Nanobody variants against a cyclophilin-like fold protein

The target was a cyclophilin-like fold protein from Gammaproteobacteria, possibly one domain of a longer chain. The site was a patch of strands and loops, rich in aromatic side chains and carrying several acidic ones.

Target sequence: MYNIRITIGDRVVSACLEDSAATRDFMAQLPLNLDLEDYSATEKIAYLPHKLATDGAPSGINPEVGDVTYYAPWGNLALFYRDFGYSSGLVRLGRITGGLEHLGYRGSKLVKIERVPGN

Starting nanobody (VHH) sequence: QLQLQESGPGLVKPSETLSLTCTVSGGSVTNSMYAWGWIRQPPGKGLEWIGHISFSGVTYYNPSLENRVTISVDTSKNQFSLKLSSVTAADTAVYYCARFGMYDLQGSHRGQGTLVTVSS

Backbone model:
Amino acid sequence: MYNIRITIGDRVVSACLEDSAATRDFMAQLPLNLDLEDYSATEKIAYLPHKLATDGAPSGINPEVGDVTYYAPWGNLALFYRDFGYSSGLVRLGRITGGLEHLGYRGSKLVKIERVPGN
Amino acid sequence: QLQLQESGPGLVKPSETLSLTCTVSGGSVTNSMYAWGWIRQPPGKGLEWIGHISFSGVTYYNPSLENRVTISVDTSKNQFSLKLSSVTAADTAVYYCARFGMYDLQGSHRGQGTLVTVSS
Repeated sequence: MYNIRITIGDRVVSACLEDSAATRDFMAQLPLNLDLEDYSATEKIAYLPHKLATDGAPSGINPEVGDVTYYAPWGNLALFYRDFGYSSGLVRLGRITGGLEHLGYRGSKLVKIERVPGN
Repeated sequence: QLQLQESGPGLVKPSETLSLTCTVSGGSVTNSMYAWGWIRQPPGKGLEWIGHISFSGVTYYNPSLENRVTISVDTSKNQFSLKLSSVTAADTAVYYCARFGMYDLQGSHRGQGTLVTVSS
């Protein structure tokens, strides 16, 4: 289990990630400063500088509110604040554990993503 | 308003590289909401997704083709391209360039298509 926080201005979103090939690759890239922007009013997305390994992941998932995911075909994080239909290529990394309401802003904001000590 | 126009040779010799370009007008290849890529239809068969390139430059290819495919973007010309190496007669198809939304491998906006024949 890995703990991260996403700082958006003076607000914080917390998440807990499962241990997987994808999450280990993601954690190795932190800390990151990324543009976190709306896609389709269901999720916020941020493009990662390096691809994640998806070995052992299902071919797709049905994302749910609070899911922290990776869309392999585009190389982006997707943070869901609404449910969405089955999506091939989408890999669940973990769950938002706090501050989900802070993803409700319109447009794009620069955010900092970092490890939380004591993982 | 968005228009995609394929260009490139219609005849390619076996073992050579198939090379196509797509020129985009009425939109931008740098739009962060889309990926750009290629689909083909061999004679008498269904559509086959080849691959696409995302805004971030991440390429994603059909596993059956991935070791022979390169897709790239030329932002200065608002174009993207396909190179398919080591072609055989099985690569004869109508090739379409397309714009892809996230989670969309069908390519909702496609060009008119260009026939590429692989023949000696």

Residues were numbered sequentially along each chain, not by an antibody scheme. At the start, the binder's CDR1 lay against target Glu37, Tyr39, Tyr47 and Trp74, its CDR2 covered Tyr47, Lys51 and the Trp74 loop, and its CDR3 reached the surface around Tyr71. All structures and outcomes here were predicted by computation, not measured, and real binding may differ. Each trial was built on and compared with the reference, the best design up to that point, which was initially the starting nanobody.

1. Y60R replaced a CDR2 tyrosine that rested against target Pro73. The modelled interface deteriorated, and the mutation was dropped. The variant could not be placed reliably, so its contacts were unknown. A positive charge may be unwelcome on a part of CDR2 that runs near target Lys51.

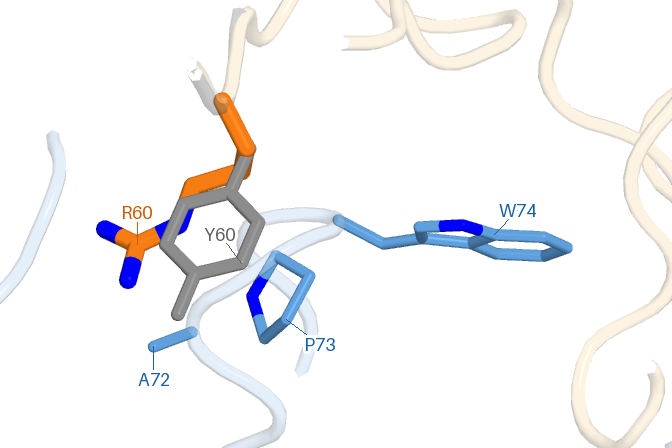
Y60R laid onto the reference pose near target Ala72, Pro73 and Trp74, with the old side chain gray, the new one orange and target residues blue. The close-ups each come from a single predicted structure, whose polar contacts are dashed; only those that persist from model to model count as bonds in the text.

2. A35Y put a large ring in place of the CDR1 alanine that touched target Trp74. It was predicted to be damaging, and Ala35 stayed. No dependable arrangement of the complex emerged, perhaps because the space beside the indole suited a methyl group but could not hold a ring.

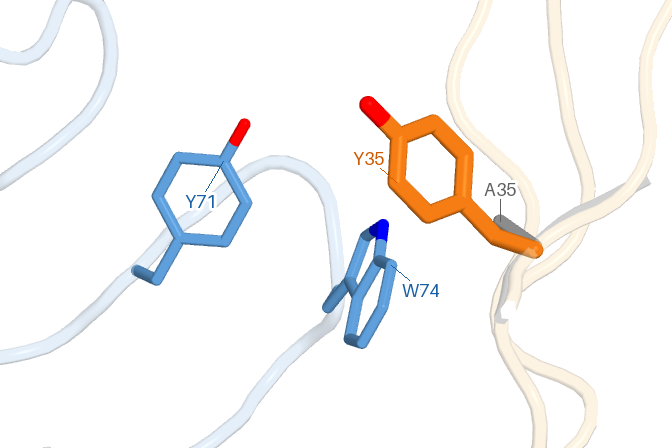
A35Y laid onto the reference pose, with target Tyr71 and Trp74.

3. Y103E changed a CDR3 tyrosine that lay against target Glu43, Tyr71, Phe84 and Ser87, hydrogen bonding to Glu43 by its side chain and to Tyr71 by its backbone. The mutation was predicted to destabilize the complex and was set aside. The binder's position became uncertain. Glutamate probably gave up aromatic packing while bringing a like charge toward Glu43.

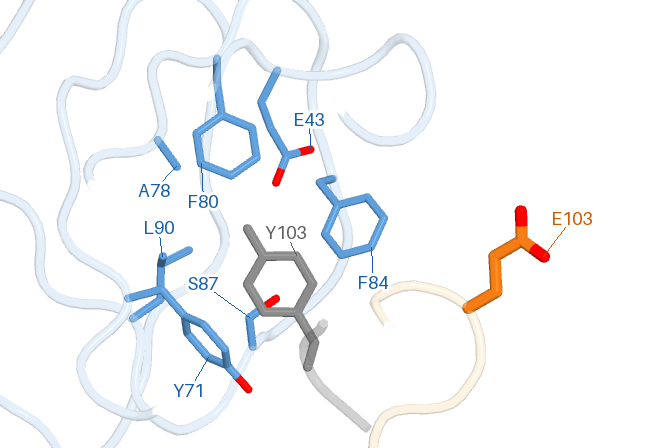
Y103E superimposed on the reference pose among target Glu43, Tyr71, Phe84 and Ser87.

4. Y103I exchanged the same tyrosine, with its ring contacts and bond to target Glu43, for a branched aliphatic residue. The modelled interface deteriorated sharply, so Tyr103 remained. Although no trustworthy contacts could be read, the result suggested that hydrophobicity alone could not replace a flat ring tipped with a hydrogen bond donor.

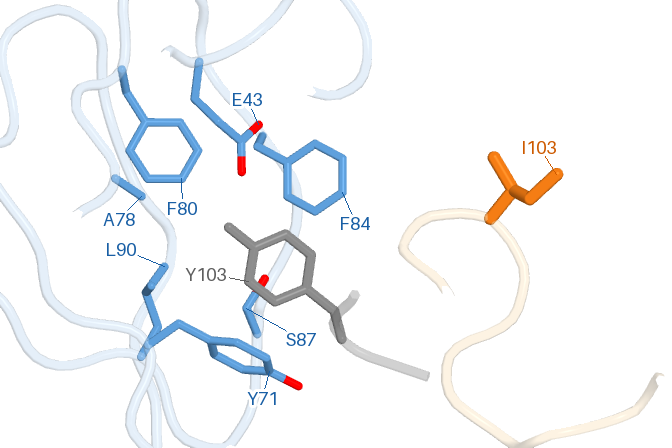
Y103I superimposed on the reference pose among target Glu43, Tyr71, Phe84 and Ser87.

5. M33L altered the CDR1 methionine lying against target Glu37 and Tyr39. This was predicted to be advantageous, and the variant became the reference. In this model Leu33 touched only Tyr39, and binder His52 lost its contact with target Trp74, so the contacts did not explain the gain. Leucine is less flexible than methionine and may cost less to fix against the ring.

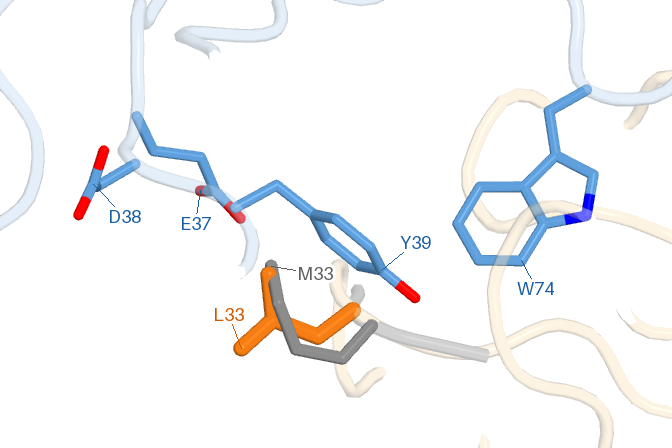
M33L with target Glu37, Asp38, Tyr39 and Trp74.

6. S32E replaced a CDR1 serine whose hydroxyl hydrogen bonded to target Glu37 and whose backbone bonded to target Tyr47. It was predicted to destabilize the complex severely and was not kept. The prediction did not settle on a binding geometry. Repulsion between the new carboxylate and Glu37 was a likely cause.

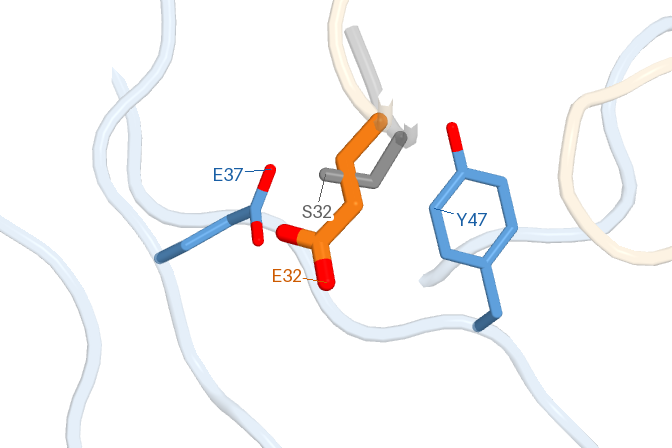
S32E laid onto the reference pose beside target Glu37 and Tyr47.

7. Y60D substituted aspartate for the CDR2 tyrosine next to target Pro73. The modelled interface improved, and Asp60 joined Leu33 in the reference. The shorter side chain still touched Pro73, so the ring appeared dispensable. Together with Y60R, this suggested a preference for negative charge, possibly owing to target Lys51, although no salt bridge was seen.

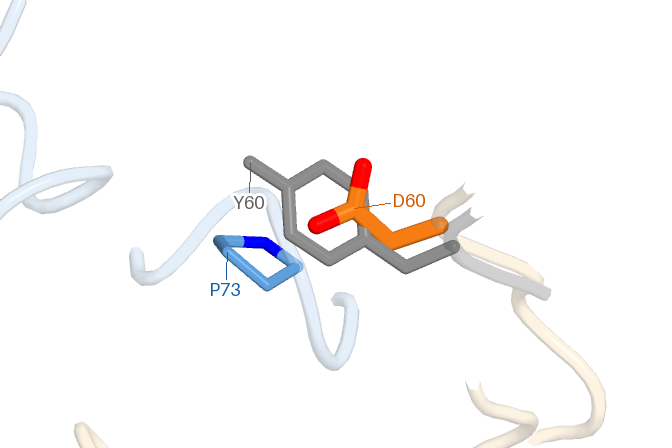
Y60D beside target Pro73.

8. S56G removed a CDR2 side chain that leaned on target Tyr47 and hydrogen bonded to the backbone of target Trp74. The mutation was predicted to stabilize the complex and was carried forward with M33L and Y60D. Gly56 only grazed Tyr47 and the hydrogen bond was gone, leaving the gain unexplained by contacts. Glycine may have let the loop adopt a more relaxed backbone shape.

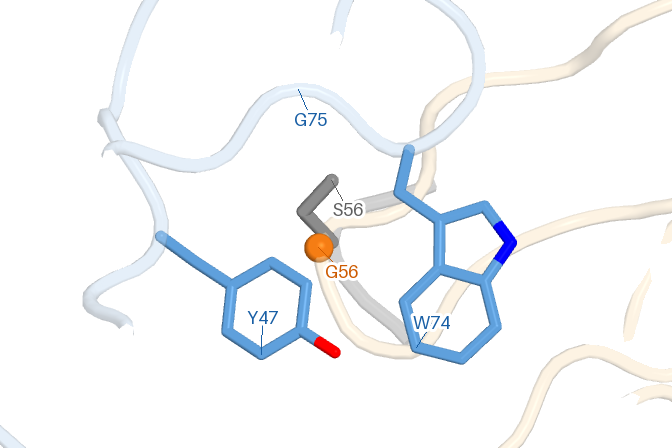
S56G with target Tyr47, Trp74 and Gly75.

9. A35V added two methyl groups to the CDR1 alanine facing target Trp74. A large deterioration of the modelled interface followed, and the reference stood. Val35 still met Trp74, and the backbone of binder Thr59 regained a hydrogen bond to target Lys51 seen in the starting design. These contacts did not account for the loss, but a branched side chain may have crowded the tryptophan or the neighbouring binder residues.

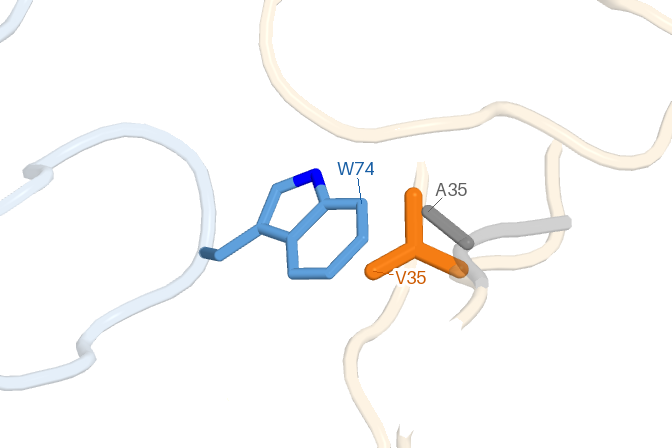
A35V beside target Trp74.

10. S32Y placed a phenol ring where the CDR1 serine had bonded to target Glu37 and Tyr47. It was predicted to be damaging and was discarded. Tyr32 kept the backbone bond to Tyr47 and lay against target Glu37, Ile45 and Tyr47, but made no hydrogen bond to Glu37. Its hydroxyl, held much farther out than serine's, may have lacked a good partner.

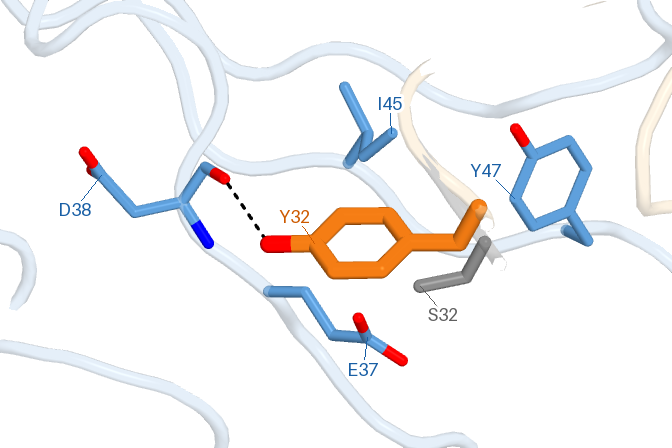
S32Y with target Glu37, Asp38, Ile45 and Tyr47.

11. S32R swapped that serine, the hydrogen bond partner of target Glu37, for a long cationic residue. The mutation was predicted to be tolerated, with no clear gain, so the reference kept Ser32. Arg32 formed a salt bridge with Glu37, bonded to the backbone of target Asp35, and lay along Glu37 and Tyr47 while retaining the backbone bond to Tyr47. The cost of ordering and desolvating arginine may have offset these additions.

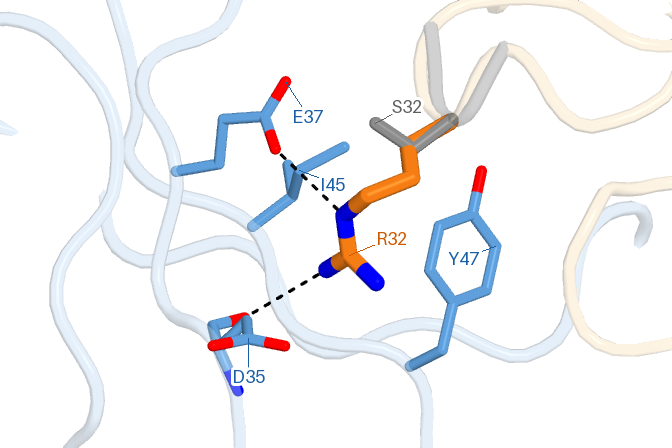
S32R with target Asp35, Glu37, Ile45 and Tyr47.

12. F55Y added a hydroxyl to the CDR2 phenylalanine resting on target Tyr47. The modelled interface was essentially unchanged, and Phe55 was retained. Tyr55 met the same target residue, and binder His52 again touched target Trp74. The ring common to both variants probably supplied the useful contact.

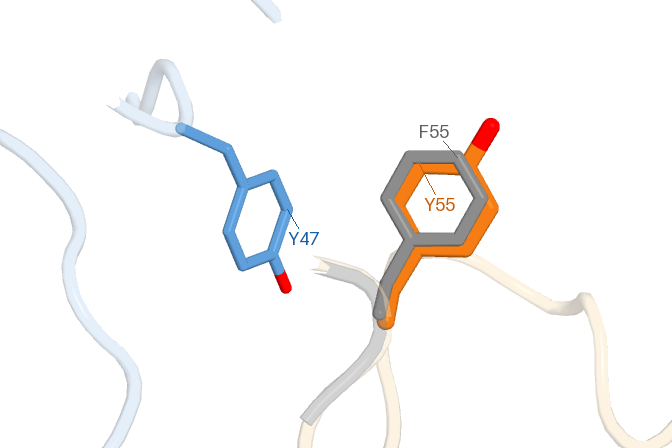
F55Y beside target Tyr47.

13. M102D changed the CDR3 methionine that nestled among target Tyr39, Ile45, Tyr71 and Trp74, its backbone hydrogen bonded to Tyr39. It was predicted to be highly damaging and was rejected. The variant had no reliable placement on the target. A short carboxylate would probably underfill this largely aromatic pocket and lose its water without compensation.

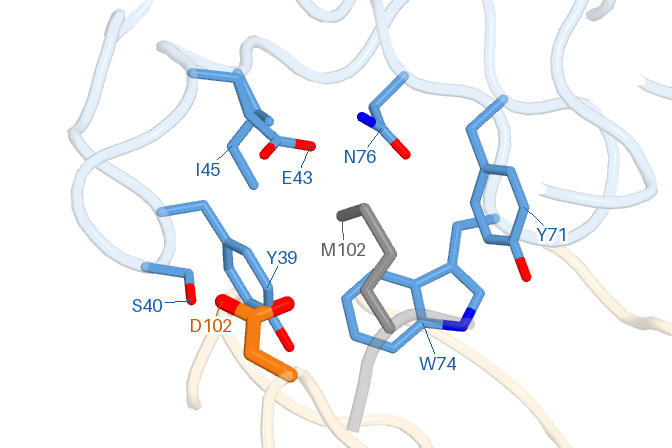
M102D overlaid on the reference pose among target Tyr39, Ile45, Tyr71 and Trp74.

14. S32F introduced a nonpolar ring at the CDR1 serine that bonded to target Glu37 and Tyr47. It was predicted neither to stabilize nor to destabilize the complex appreciably, and the reference stayed as it was. Phe32 preserved the backbone bond to Tyr47 and spread over target Asp35, Glu37, Ile45 and Tyr47. This packing may have balanced the lost side-chain hydrogen bond, which would point to the extra hydroxyl, more than bulk, as the liability in S32Y.

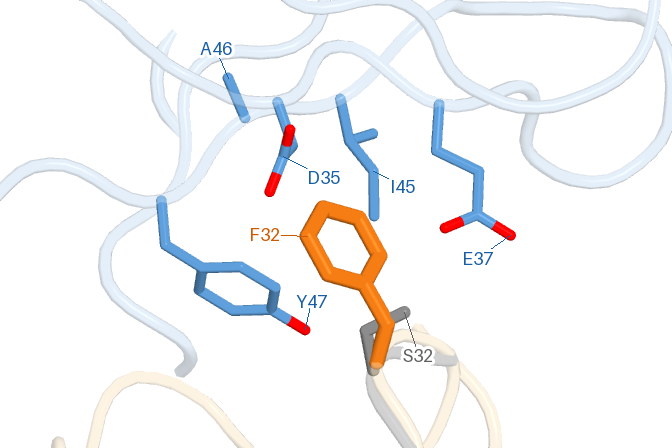
S32F with target Asp35, Glu37, Ile45 and Tyr47.

15. M102F set an aromatic ring in place of the CDR3 methionine enclosed by target Tyr39, Ile45, Tyr71 and Trp74. The modelled interface deteriorated greatly, and Met102 stayed. The docking was too uncertain to assign contacts. Taken with M102D, the result suggested that the pocket needed a slender, flexible side chain as well as a nonpolar one.

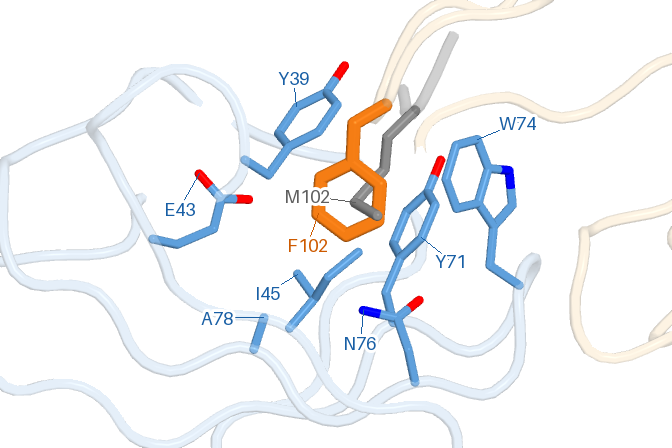
M102F overlaid on the reference pose among target Tyr39, Ile45, Tyr71 and Trp74.

16. A35L lengthened the small CDR1 side chain that sat against target Trp74. Predicted to destabilize the complex strongly, it was not adopted. No credible bound arrangement was obtained. Tyrosine, valine and leucine had all fared worse than alanine, consistent with a lack of room, although the penalty did not simply follow size.

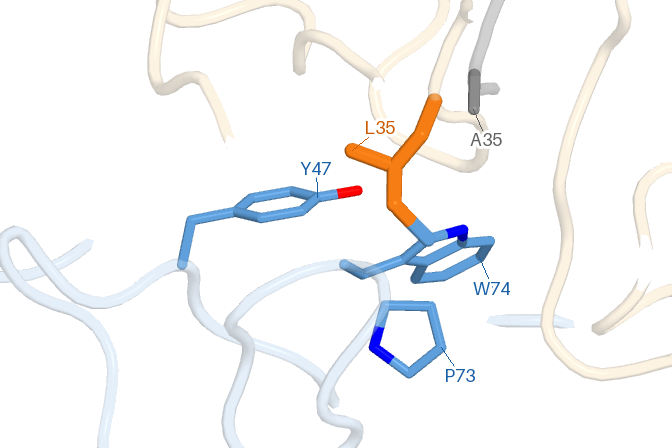
A35L laid onto the reference pose near target Tyr47, Pro73 and Trp74.

The best design overall was the reference reached in trial 8, carrying M33L, S56G and Y60D. Its modelled interface was much improved over the start and was predicted with moderate confidence. In the final model, binder Leu33 touched target Glu37 as well as Tyr39.

Final sequence: QLQLQESGPGLVKPSETLSLTCTVSGGSVTNSLYAWGWIRQPPGKGLEWIGHISFGGVTDYNPSLENRVTISVDTSKNQFSLKLSSVTAADTAVYYCARFGMYDLQGSHRGQGTLVTVSS

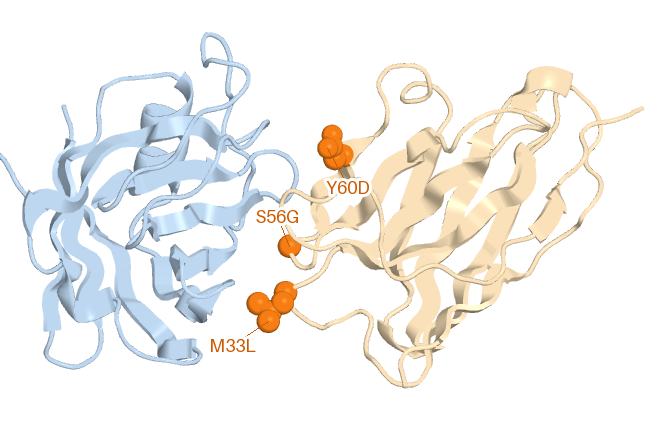
The whole final complex, with the target pale blue, the binder pale orange and the side chains that differ from the start as orange spheres.

Against this target, the predictions favored a binder anchored through CDR3. A flexible, nonpolar Met102 sat among target Tyr39, Ile45, Tyr71 and Trp74, while Tyr103 offered its ring to target Tyr71 and Phe84 and its hydroxyl to Glu43. In CDR1 they favored leucine at 33, a small alanine at 35, and serine at 32 facing target Glu37, where arginine and phenylalanine did about as well. In CDR2 they favored glycine at 56 and aspartate at 60, with either phenylalanine or tyrosine at 55 against target Tyr47. Binder Ser54 and Val58 also contacted the target's Trp74 loop but were not varied. The changes predicted to be worth avoiding were larger side chains at 35, glutamate or tyrosine at 32, arginine at 60, an acid or a rigid ring at 102, and loss of the phenol ring at 103.